The target is an EIIB component (type 2/3 domain) of a phosphotransferase system from Eubacteriales, the kind of protein that relays phosphate during bacterial sugar uptake. The binder is a 120-residue nanobody.

Target sequence: MARAFKILSACGSGIATSSHVATSIRQGMADRGVNVEVRTCGVNEMSGLIDNVKPTIIVSTTSLESVRNVGDIKVMSGVPLLTGIGKNQFFDEMEGYLKSIS

Starting nanobody: EVQLAESGGGLVEPGGSLRLSCAASGRISGLYAMGWGRQAPGKQRELVATIASNGAIYYVDSVKGRFTISRDNAKNTVYLQMNSLKPEDTAVYYCNALEKDRSGEYIFSWGQGTQVTVSS

A model of the two together, with the target as the first chain:
Amino acid sequence: MARAFKILSACGSGIATSSHVATSIRQGMADRGVNVEVRTCGVNEMSGLIDNVKPTIIVSTTSLESVRNVGDIKVMSGVPLLTGIGKNQFFDEMEGYLKSIS
Amino acid sequence: EVQLAESGGGLVEPGGSLRLSCAASGRISGLYAMGWGRQAPGKQRELVATIASNGAIYYVDSVKGRFTISRDNAKNTVYLQMNSLKPEDTAVYYCNALEKDRSGEYIFSWGQGTQVTVSS
């Protein structure tokens, strides 16, 4: 079995919003046969978690300007997952990227 | 951030109809989208329908053709017309709103929920 890709998700909103985004990513990737592990955090925690988790993709609904170590990590907006508008394109993009590097 | 007031839930027989309403109040100038999610017992919350300020609309596949989202901009209110209701539509329905604040940050919030029960 292929190892899981690590996704780090940043929201400034409450627990229900953070949970919704993470659940949507897990379900969307499961539907497409891509194994992911999703970790959620606030933006203030992100620099440390990037170092420890070494995520393949960061999903965010907030600015990452204060995060020192984003580097070349792929960043995707989580807004389509909050509204549903553009959700299929979001999942197509994530799936395509993860498969291209596996 | 906006305050959301849902109404219109209730008990209805299969094949029946209900109309949910959600009024937004407070700082409405930053509203980007409004809509509904639902959470059935033992299940994860799912998006049901969204209407964005630019008119774009989302429906989850299980409700397409049966549910219609609409908006009254004068009242800052969105409606969910639910027709041909089935027992599997039974859930707590939560209004949601996406705001963009003055700094450009997105704020996503949920209402308190209204129960919809479809049962004979």
């Amino acid at each position: 079995m292929a190892r899981a890709f690590k996704i780090l998700s940043a929201c400034g909103s409450g627990i229900a919003t953070s949970s919704h985004v993470a659940t949507s990513i897990r379900q969307g990737m499961a539907d497409r046969g891509v194994n992911v592990e999703v970790r959620t955090c606030g933006v203030n925690e992100m620099s440390g978690l990037i170092d420890n988790v070494k995520p393949t993709i960061i999903v965010s609904t907030t600015s990452l300007e204060s995060v020192r170590n984003v580097g070349d990590i792929k960043v995707m907006s989580g807004v389509p997952l909050l509204t549903g508008i553009g959700k299929n394109q979001f999942f197509d993009e994530m799936e395509g990227y993860l498969k291209s590097i596996s | 951030e906006v305050q959301l007031a849902e109404s219109g839930g209730g008990l209805v027989e299969p094949g029946g109809s209900l109309r949910l309403s959600c009024a937004a109040s407070g700082r409405i100038s930053g509203l980007y989208a409004m809509g509904w999610g639902r959470q059935a017992p033992g299940k994860q919350r799912e998006l049901v329908a969204t209407i964005a300020s630019n008119g774009a609309i989302y429906y989850v596949d299980s409700v397409k053709g049966r549910f219609t989202i609409s908006r009254d901009n004068a009242k800052n209110t969105v409606y969910l017309q639910m027709n041909s209701l089935k027992p599997e539509d039974t859930a707590v329905y939560y209004c949601n709103a996406l705001e963009k604040d003055r700094s450009g940050e997105y704020i996503f919030s949920w209402g308190q929920g209204t129960q919809v029960t479809v049962s004979s």

The site takes in the target's Gly12 to Gly14 loop and the helix carrying Thr17 and His20, the Thr61 to Ser63 loop, and a largely hydrophobic stretch from Val79 to Lys87. Residues are numbered sequentially along each chain, not by an antibody scheme. All structures and binding changes here came from a model's assessment of each variant's interface, and none was measured.

## Mutant 1: Tyr58Thr/Glu105Gln

Tyr58Thr/Glu105Gln in the nanobody's binding region was predicted to strongly disfavor binding relative to the starting design. In CDR2, Tyr58 had rested on target Gly84 and Ile85 and hydrogen bonded to Lys87. Threonine kept the packing but lost that bond. In CDR3, Glu105 had leaned on target Thr62, whereas glutamine only grazed it and Gly12. Either the shorter reach at 58 or the lost charge at 105 could have been responsible.

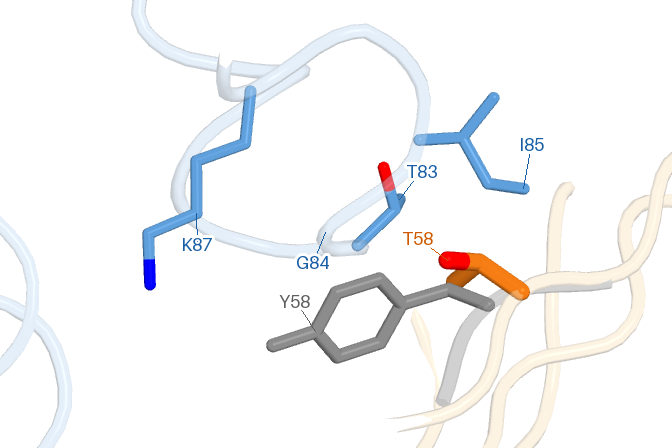
Tyr58Thr beside target Thr83, Gly84, Ile85 and Lys87, with the old side chain gray, the new one orange and the target's residues blue. Dashes in these pictures mark polar contacts in a single prediction; the discussion ignores those that don't recur across predictions.

## Mutant 2: Ala52Leu

With Ala52Leu, the binder's engagement with the target was expected to be enhanced. This CDR2 alanine had hardly reached target Ile85, while leucine settled against both Thr83 and Ile85, probably filling space that a methyl group had left open. Binder Ala56 eased away from Ile85, but CDR3 gained contacts: Leu98 met target Leu82, Phe108 met His20, and Glu105 hydrogen bonded to the Gly12 backbone. This mutant became the running best.

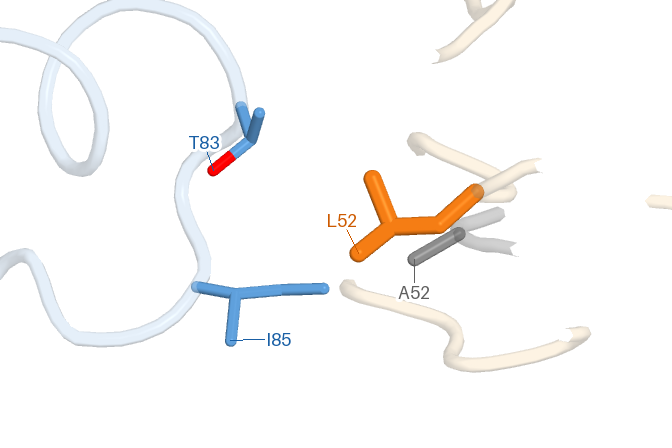
Ala52Leu with target Thr83 and Ile85.

## Mutant 3: Tyr58His

Tyr58His yielded a binder predicted to grip the target less firmly than the running best. Histidine still lay against target Gly84 and Ile85, but it traded the hydrogen bond to Lys87 for one to the Gly84 backbone. Farther away, binder Trp110 lost touch with target His20. A smaller, more polar ring may be a poorer cover for the hydrophobic Ile85 surface. Tyr58 stayed.

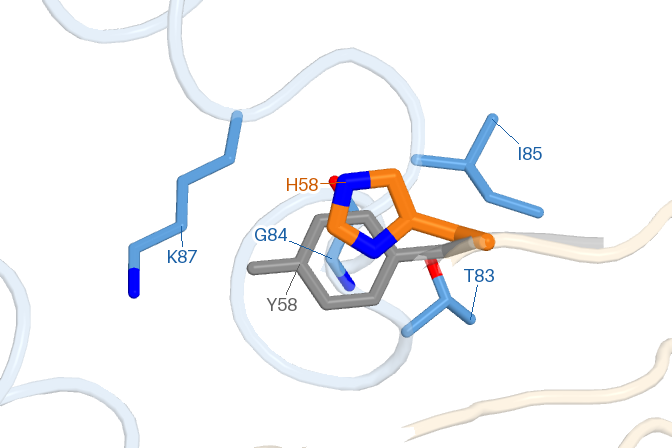
Tyr58His with target Thr83, Gly84, Ile85 and Lys87.

## Mutant 4: Leu52Thr/Tyr58Ser

Leu52Thr/Tyr58Ser disfavored binding in the model. Threonine at 52 gave up target Thr83 and only brushed Ile85, much as the original alanine had. Serine at 58 touched Ile85 and hydrogen bonded to the Gly84 backbone, but it no longer packed against Gly84 or reached Lys87. Shrinking both side chains presumably left this patch underfilled, though their separate costs were unknown. Neither was kept.

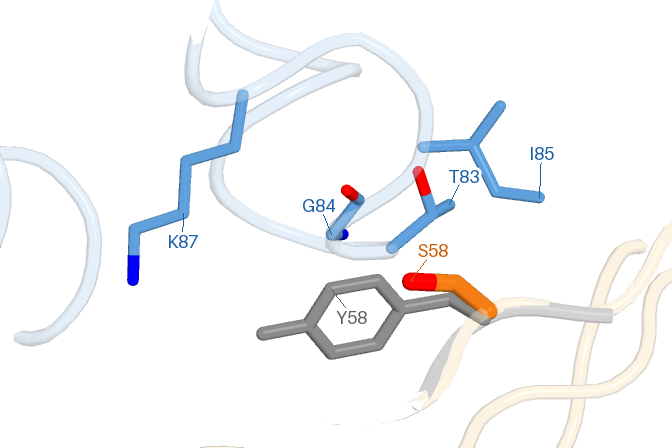
Tyr58Ser with target Thr83, Gly84, Ile85 and Lys87.

## Mutant 5: Ile57Gln/Phe108Arg

Once the binder took on Ile57Gln/Phe108Arg, its predicted engagement was severely impaired. The model could not place it reliably, so there were no new contacts to read. Ile57 had been marginal, just skimming target Ile85. Phe108 had nestled among target Thr17, His20 and Leu82, with its backbone hydrogen bonded to Thr17. Putting a charge into that partly hydrophobic niche seemed the likelier problem, although the pair did not isolate it.

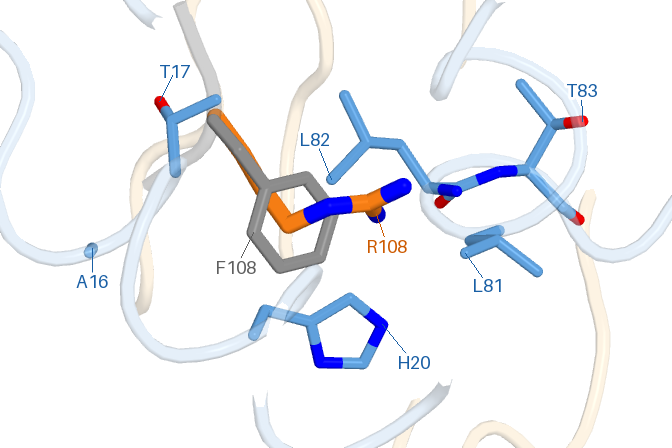
Phe108Arg, laid onto the earlier design's pose, with target Thr17, His20 and Leu82 among the residues drawn.

## Mutant 6: Tyr106Leu/Phe108Lys

Tyr106Leu/Phe108Lys gave a binder computed to hold the target far less firmly than the running best, again without a trustworthy binding mode. Tyr106 had lain against target Thr61 and Val79, and its main chain had hydrogen bonded to that of Thr61. This mutant removed that ring while placing another positive charge at the position facing target Leu82. Disturbing both CDR3 footholds plausibly left the loop with too little to hold.

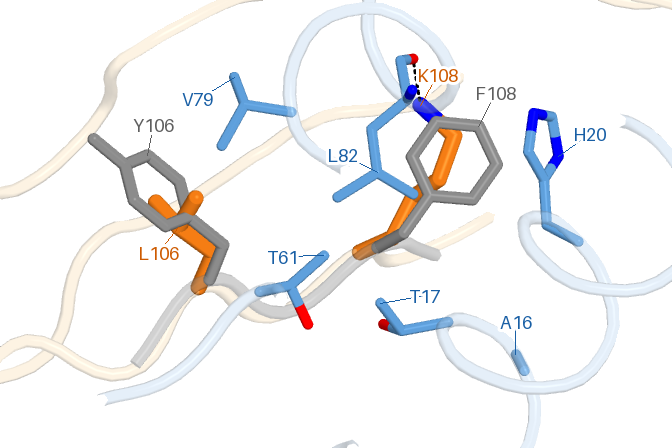
Tyr106Leu and Phe108Lys with target Thr17, His20, Thr61, Val79 and Leu82 among the residues drawn.

## Mutant 7: Ile107Phe/Phe108Leu

Ile107Phe/Phe108Leu was predicted to weigh heavily against binding. Phenylalanine at 107 made only the glancing contact with target Thr17 that isoleucine had. Leu108 kept the backbone hydrogen bond to Thr17 and the contact with Leu82, but no longer packed against Thr17 or His20. Framework Leu47 picked up target Leu82, while binder Tyr58 lost its bond to Lys87 and Trp110 left His20. The loop may have sat less snugly, but either substitution could have caused that, and the pair was dropped.

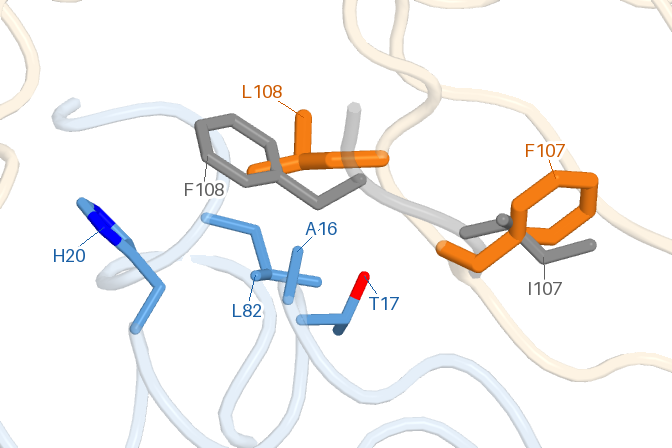
Ile107Phe and Phe108Leu with target Ala16, Thr17, His20 and Leu82.

## Mutant 8: Leu98His/Tyr106His

With Leu98His/Tyr106His, engagement was expected to be badly impaired, and no dependable complex emerged. Leu98 had been touching target Leu82, and Tyr106 had covered Thr61 and Val79. Both positions thus faced aliphatic side chains, which would probably do little to repay a polar imidazole for shedding its water. The running best was unchanged.

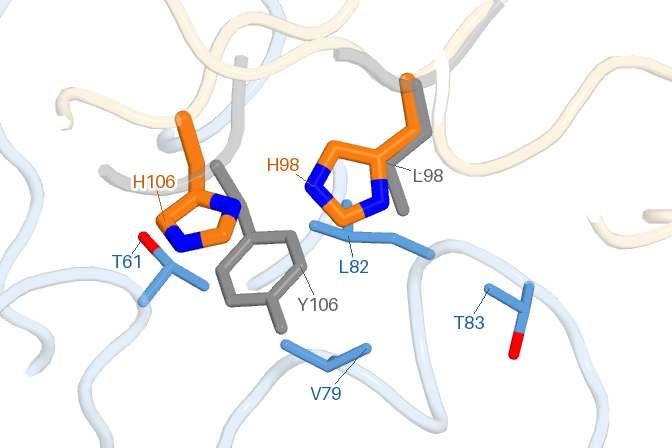
Leu98His and Tyr106His, laid onto the earlier design's pose, with target Thr61, Val79, Leu82 and Thr83.

## Mutant 9: Ala56Pro/Phe108Leu

Ala56Pro/Phe108Leu yielded a binder predicted to grip more firmly than the running best. Proline, like alanine, only skimmed target Ile85, so any effect it had may have come from stiffening CDR2. This time Leu108 reproduced the phenylalanine's contacts with target Thr17, His20 and Leu82, backbone hydrogen bond included. Framework Gln44 gained target Thr23, and Trp110 lost His20.

Both substitutions were carried forward, and neither could be credited alone. Leucine evidently could fit at 108, which suggested that the trouble in mutant 7 involved Phe107 or the combination.

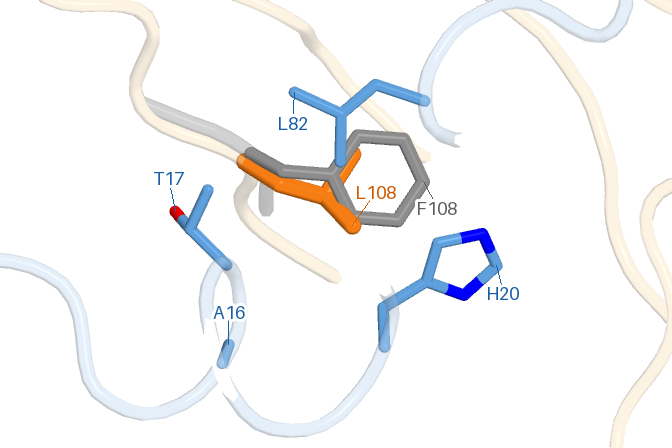
Phe108Leu with target Ala16, Thr17, His20 and Leu82.

## Mutant 10: Leu98Val/Asp101Thr

Leu98Val/Asp101Thr in CDR3 favored binding in the prediction. Valine maintained the contact with target Leu82, and position 101 made no lasting contact as either aspartate or threonine. The visible gain was in CDR1, where Tyr32 now rested on target Val79 and Thr83. A smaller residue at 98 or an altered loop shape might have let it approach, but the contacts at the substituted positions did not explain the result. The pair joined the running best.

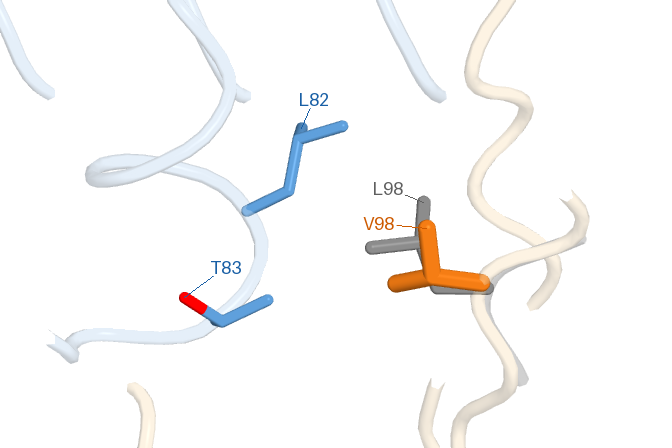
Leu98Val with target Leu82 and Thr83.

## Mutant 11: Tyr106Pro

When the binder took on Tyr106Pro, its modelled engagement was greatly impaired. The packing against target Thr61 and Val79 vanished along with the main-chain hydrogen bond to Thr61, and proline ended up against His20 instead. Binder Glu105 also lost target Ser13 and Thr62, and Tyr32 lost Val79. Proline lacks both an aromatic ring and a backbone NH, and it restricts loop geometry. As a lone substitution, it suggested that Tyr106 helped position its neighbors too, and the tyrosine stayed.

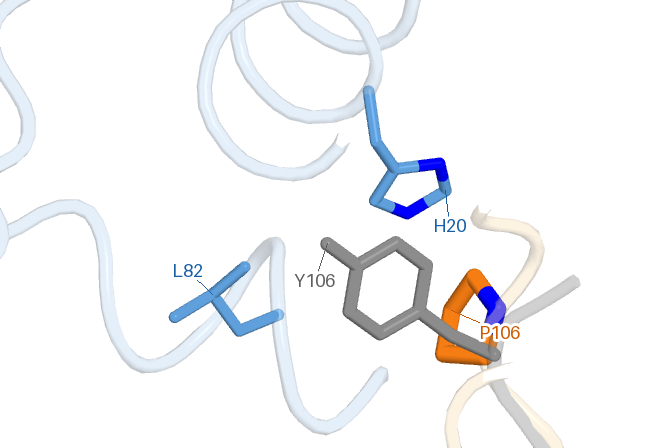
Tyr106Pro, with the old binder laid onto the new pose, beside target His20 and Leu82.

## Mutant 12: Tyr58Trp

Tyr58Trp produced a binder expected to grip about as firmly as the running best. By this stage Tyr58 packed against target Gly84 and Ile85 without bonding to Lys87. Tryptophan covered the same residues and added a hydrogen bond to the Gly84 backbone. Histidine and serine had made that bond too, in mutants that fared worse, so a large ring seemed to matter more than the bond did. With no clear gain, tyrosine was retained.

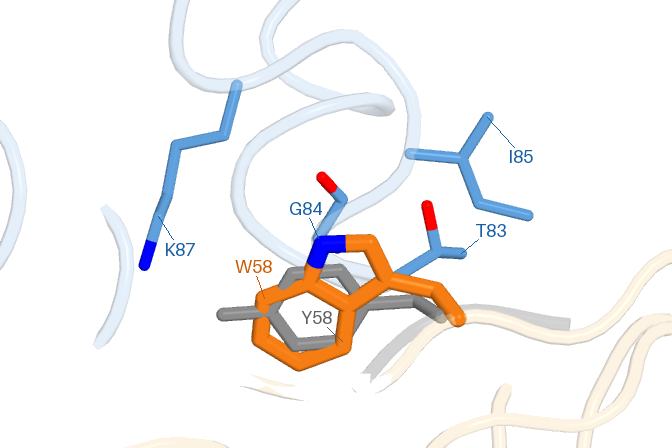
Tyr58Trp with target Thr83, Gly84, Ile85 and Lys87.

## Mutant 13: Ile57Leu/Tyr106Ile

Ile57Leu/Tyr106Ile was computed to strongly disfavor binding, and the nanobody docked differently. Position 57 went from grazing target Ile85 to making a backbone hydrogen bond with Ser77. Ile106 had none of the tyrosine's contacts with target Thr61 and Val79 and only brushed Thr83. The new bond was probably a by-product of the changed docking, and losing Tyr106 was the likelier cause of the drop. Both substitutions were discarded.

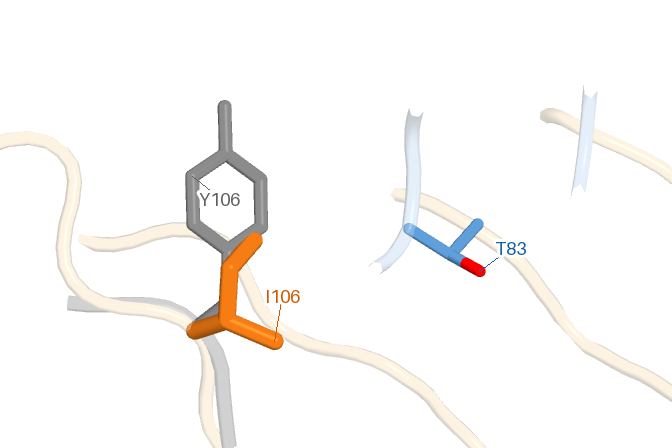
Tyr106Ile, with the old binder laid onto the new pose, beside target Thr83.

## Mutant 14: Tyr106Leu/Ile107Leu

With Tyr106Leu/Ile107Leu, engagement was predicted to suffer sharply, and the binder shifted on the target. Leu106 still reached target Val79 but lost both the packing and the main-chain bond at Thr61. Leu107 gave up isoleucine's faint contacts with target Ser13 and Thr17. Binder Tyr32 also left Val79, and Glu105 lost its hydrogen bond to Ser13. Hydrophobicity alone apparently did not replace the tyrosine's broad ring, though the change at 107 may have contributed. Neither was kept.

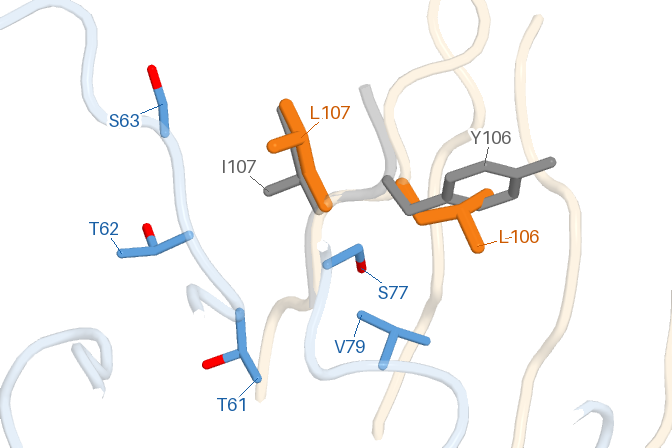
Tyr106Leu and Ile107Leu, with the old binder laid onto the new pose, beside target Thr61, Thr62, Ser63, Ser77 and Val79.

## Mutant 15: Thr50Asn/Leu52Asn

Thr50Asn/Leu52Asn gave a binder whose predicted grip roughly matched that of the running best. Asn50 stayed against target Thr83 but lost threonine's hydrogen bond to its backbone. Asn52 kept Ile85 and let go of Thr83, while binder Tyr58 slipped off Ile85. The contacts did not explain why these losses cost so little. Asparagine resembles leucine in shape, so reach may have counted for more than hydrophobicity at 52. Thr50 and Leu52 remained.

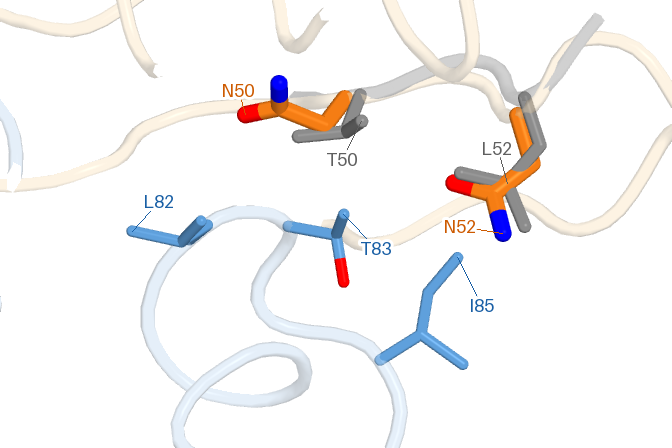
Thr50Asn and Leu52Asn with target Leu82, Thr83 and Ile85.

## Mutant 16: Glu105Ser/Leu108Thr

Glu105Ser/Leu108Thr was predicted to be highly unfavorable for binding, and the model found no convincing placement. Glu105 had packed against target Gly12 and Thr62 and hydrogen bonded to the Gly12 and Ser13 backbone as well as to Ser13 itself. Such a loop typically cradles phosphate in this family, so it should suit a carboxylate, and serine offers neither the charge nor the reach. Threonine at 108 would also fill less of the niche between target Thr17, His20 and Leu82. Either loss might have sufficed, and the running best stood.

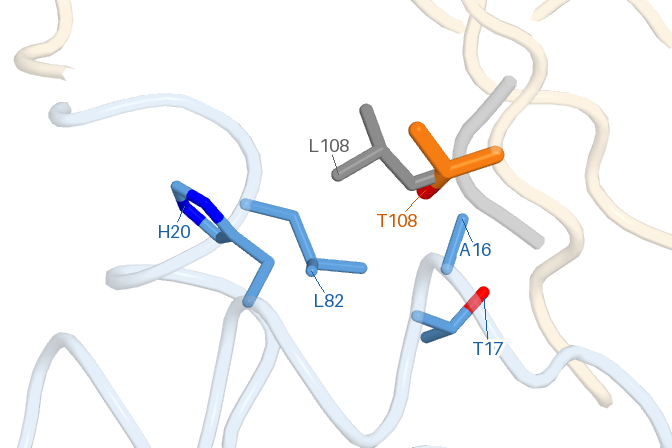
Leu108Thr, laid onto the earlier design's pose, with target Ala16, Thr17, His20 and Leu82.

## Mutant 17: Tyr32Phe

With Tyr32Phe, the binder's engagement was expected to be preserved. Phenylalanine sat against target Val79 and Thr83 just as tyrosine had, implying that the ring supplied the contact and the hydroxyl added little. Tyr32 was left in place.

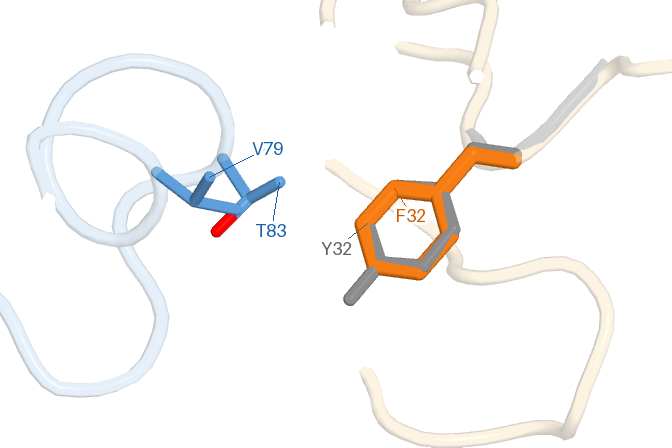
Tyr32Phe with target Val79 and Thr83.

## The overall best design

The overall best was mutant 10, carrying Ala52Leu/Ala56Pro/Leu98Val/Asp101Thr/Phe108Leu. It was predicted to bind far better than the starting nanobody, with a confidently modelled interface.

Final sequence: EVQLAESGGGLVEPGGSLRLSCAASGRISGLYAMGWGRQAPGKQRELVATILSNGPIYYVDSVKGRFTISRDNAKNTVYLQMNSLKPEDTAVYYCNAVEKTRSGEYILSWGQGTQVTVSS

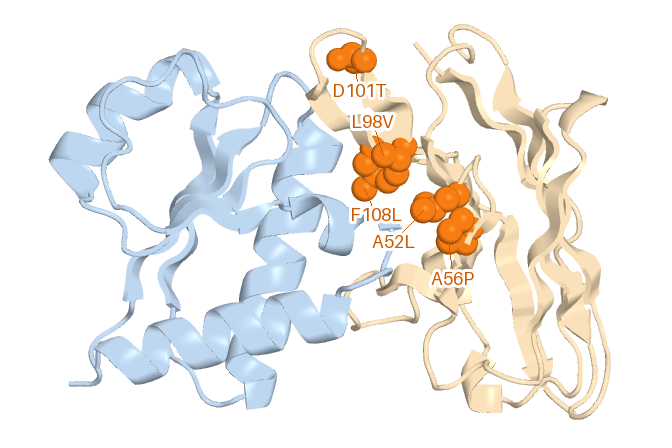
The final complex, with the target pale blue, the binder pale orange and side chains that differ from the start shown as orange spheres.

## What this target wants from a binder

The predictions favored a CDR3 anchored through Glu105, Tyr106 and a sizeable hydrophobe at 108. Glutamate suited the target's Gly12 and Ser13 loop, tyrosine spanned Thr61 and Val79, and leucine or phenylalanine filled the niche among Thr17, His20 and Leu82. Every mutant that replaced Glu105 or Tyr106, changed Ile107, or put a charged or small polar residue at 108 fared far worse. Those are the changes to avoid, bearing in mind that only Tyr106Pro was tested alone.

Along the target's Val79 to Ile85 stretch, the predictions favored tyrosine or phenylalanine at binder position 32, valine or leucine at 98, and tyrosine or tryptophan at 58 over anything smaller. Position 52 did better with leucine than alanine, although asparagines at both 50 and 52 were tolerated. Thr50 and framework Gln44 and Leu47 completed the interface. On this stretch, the model rewarded well-fitted side chains more consistently than added hydrogen bonds.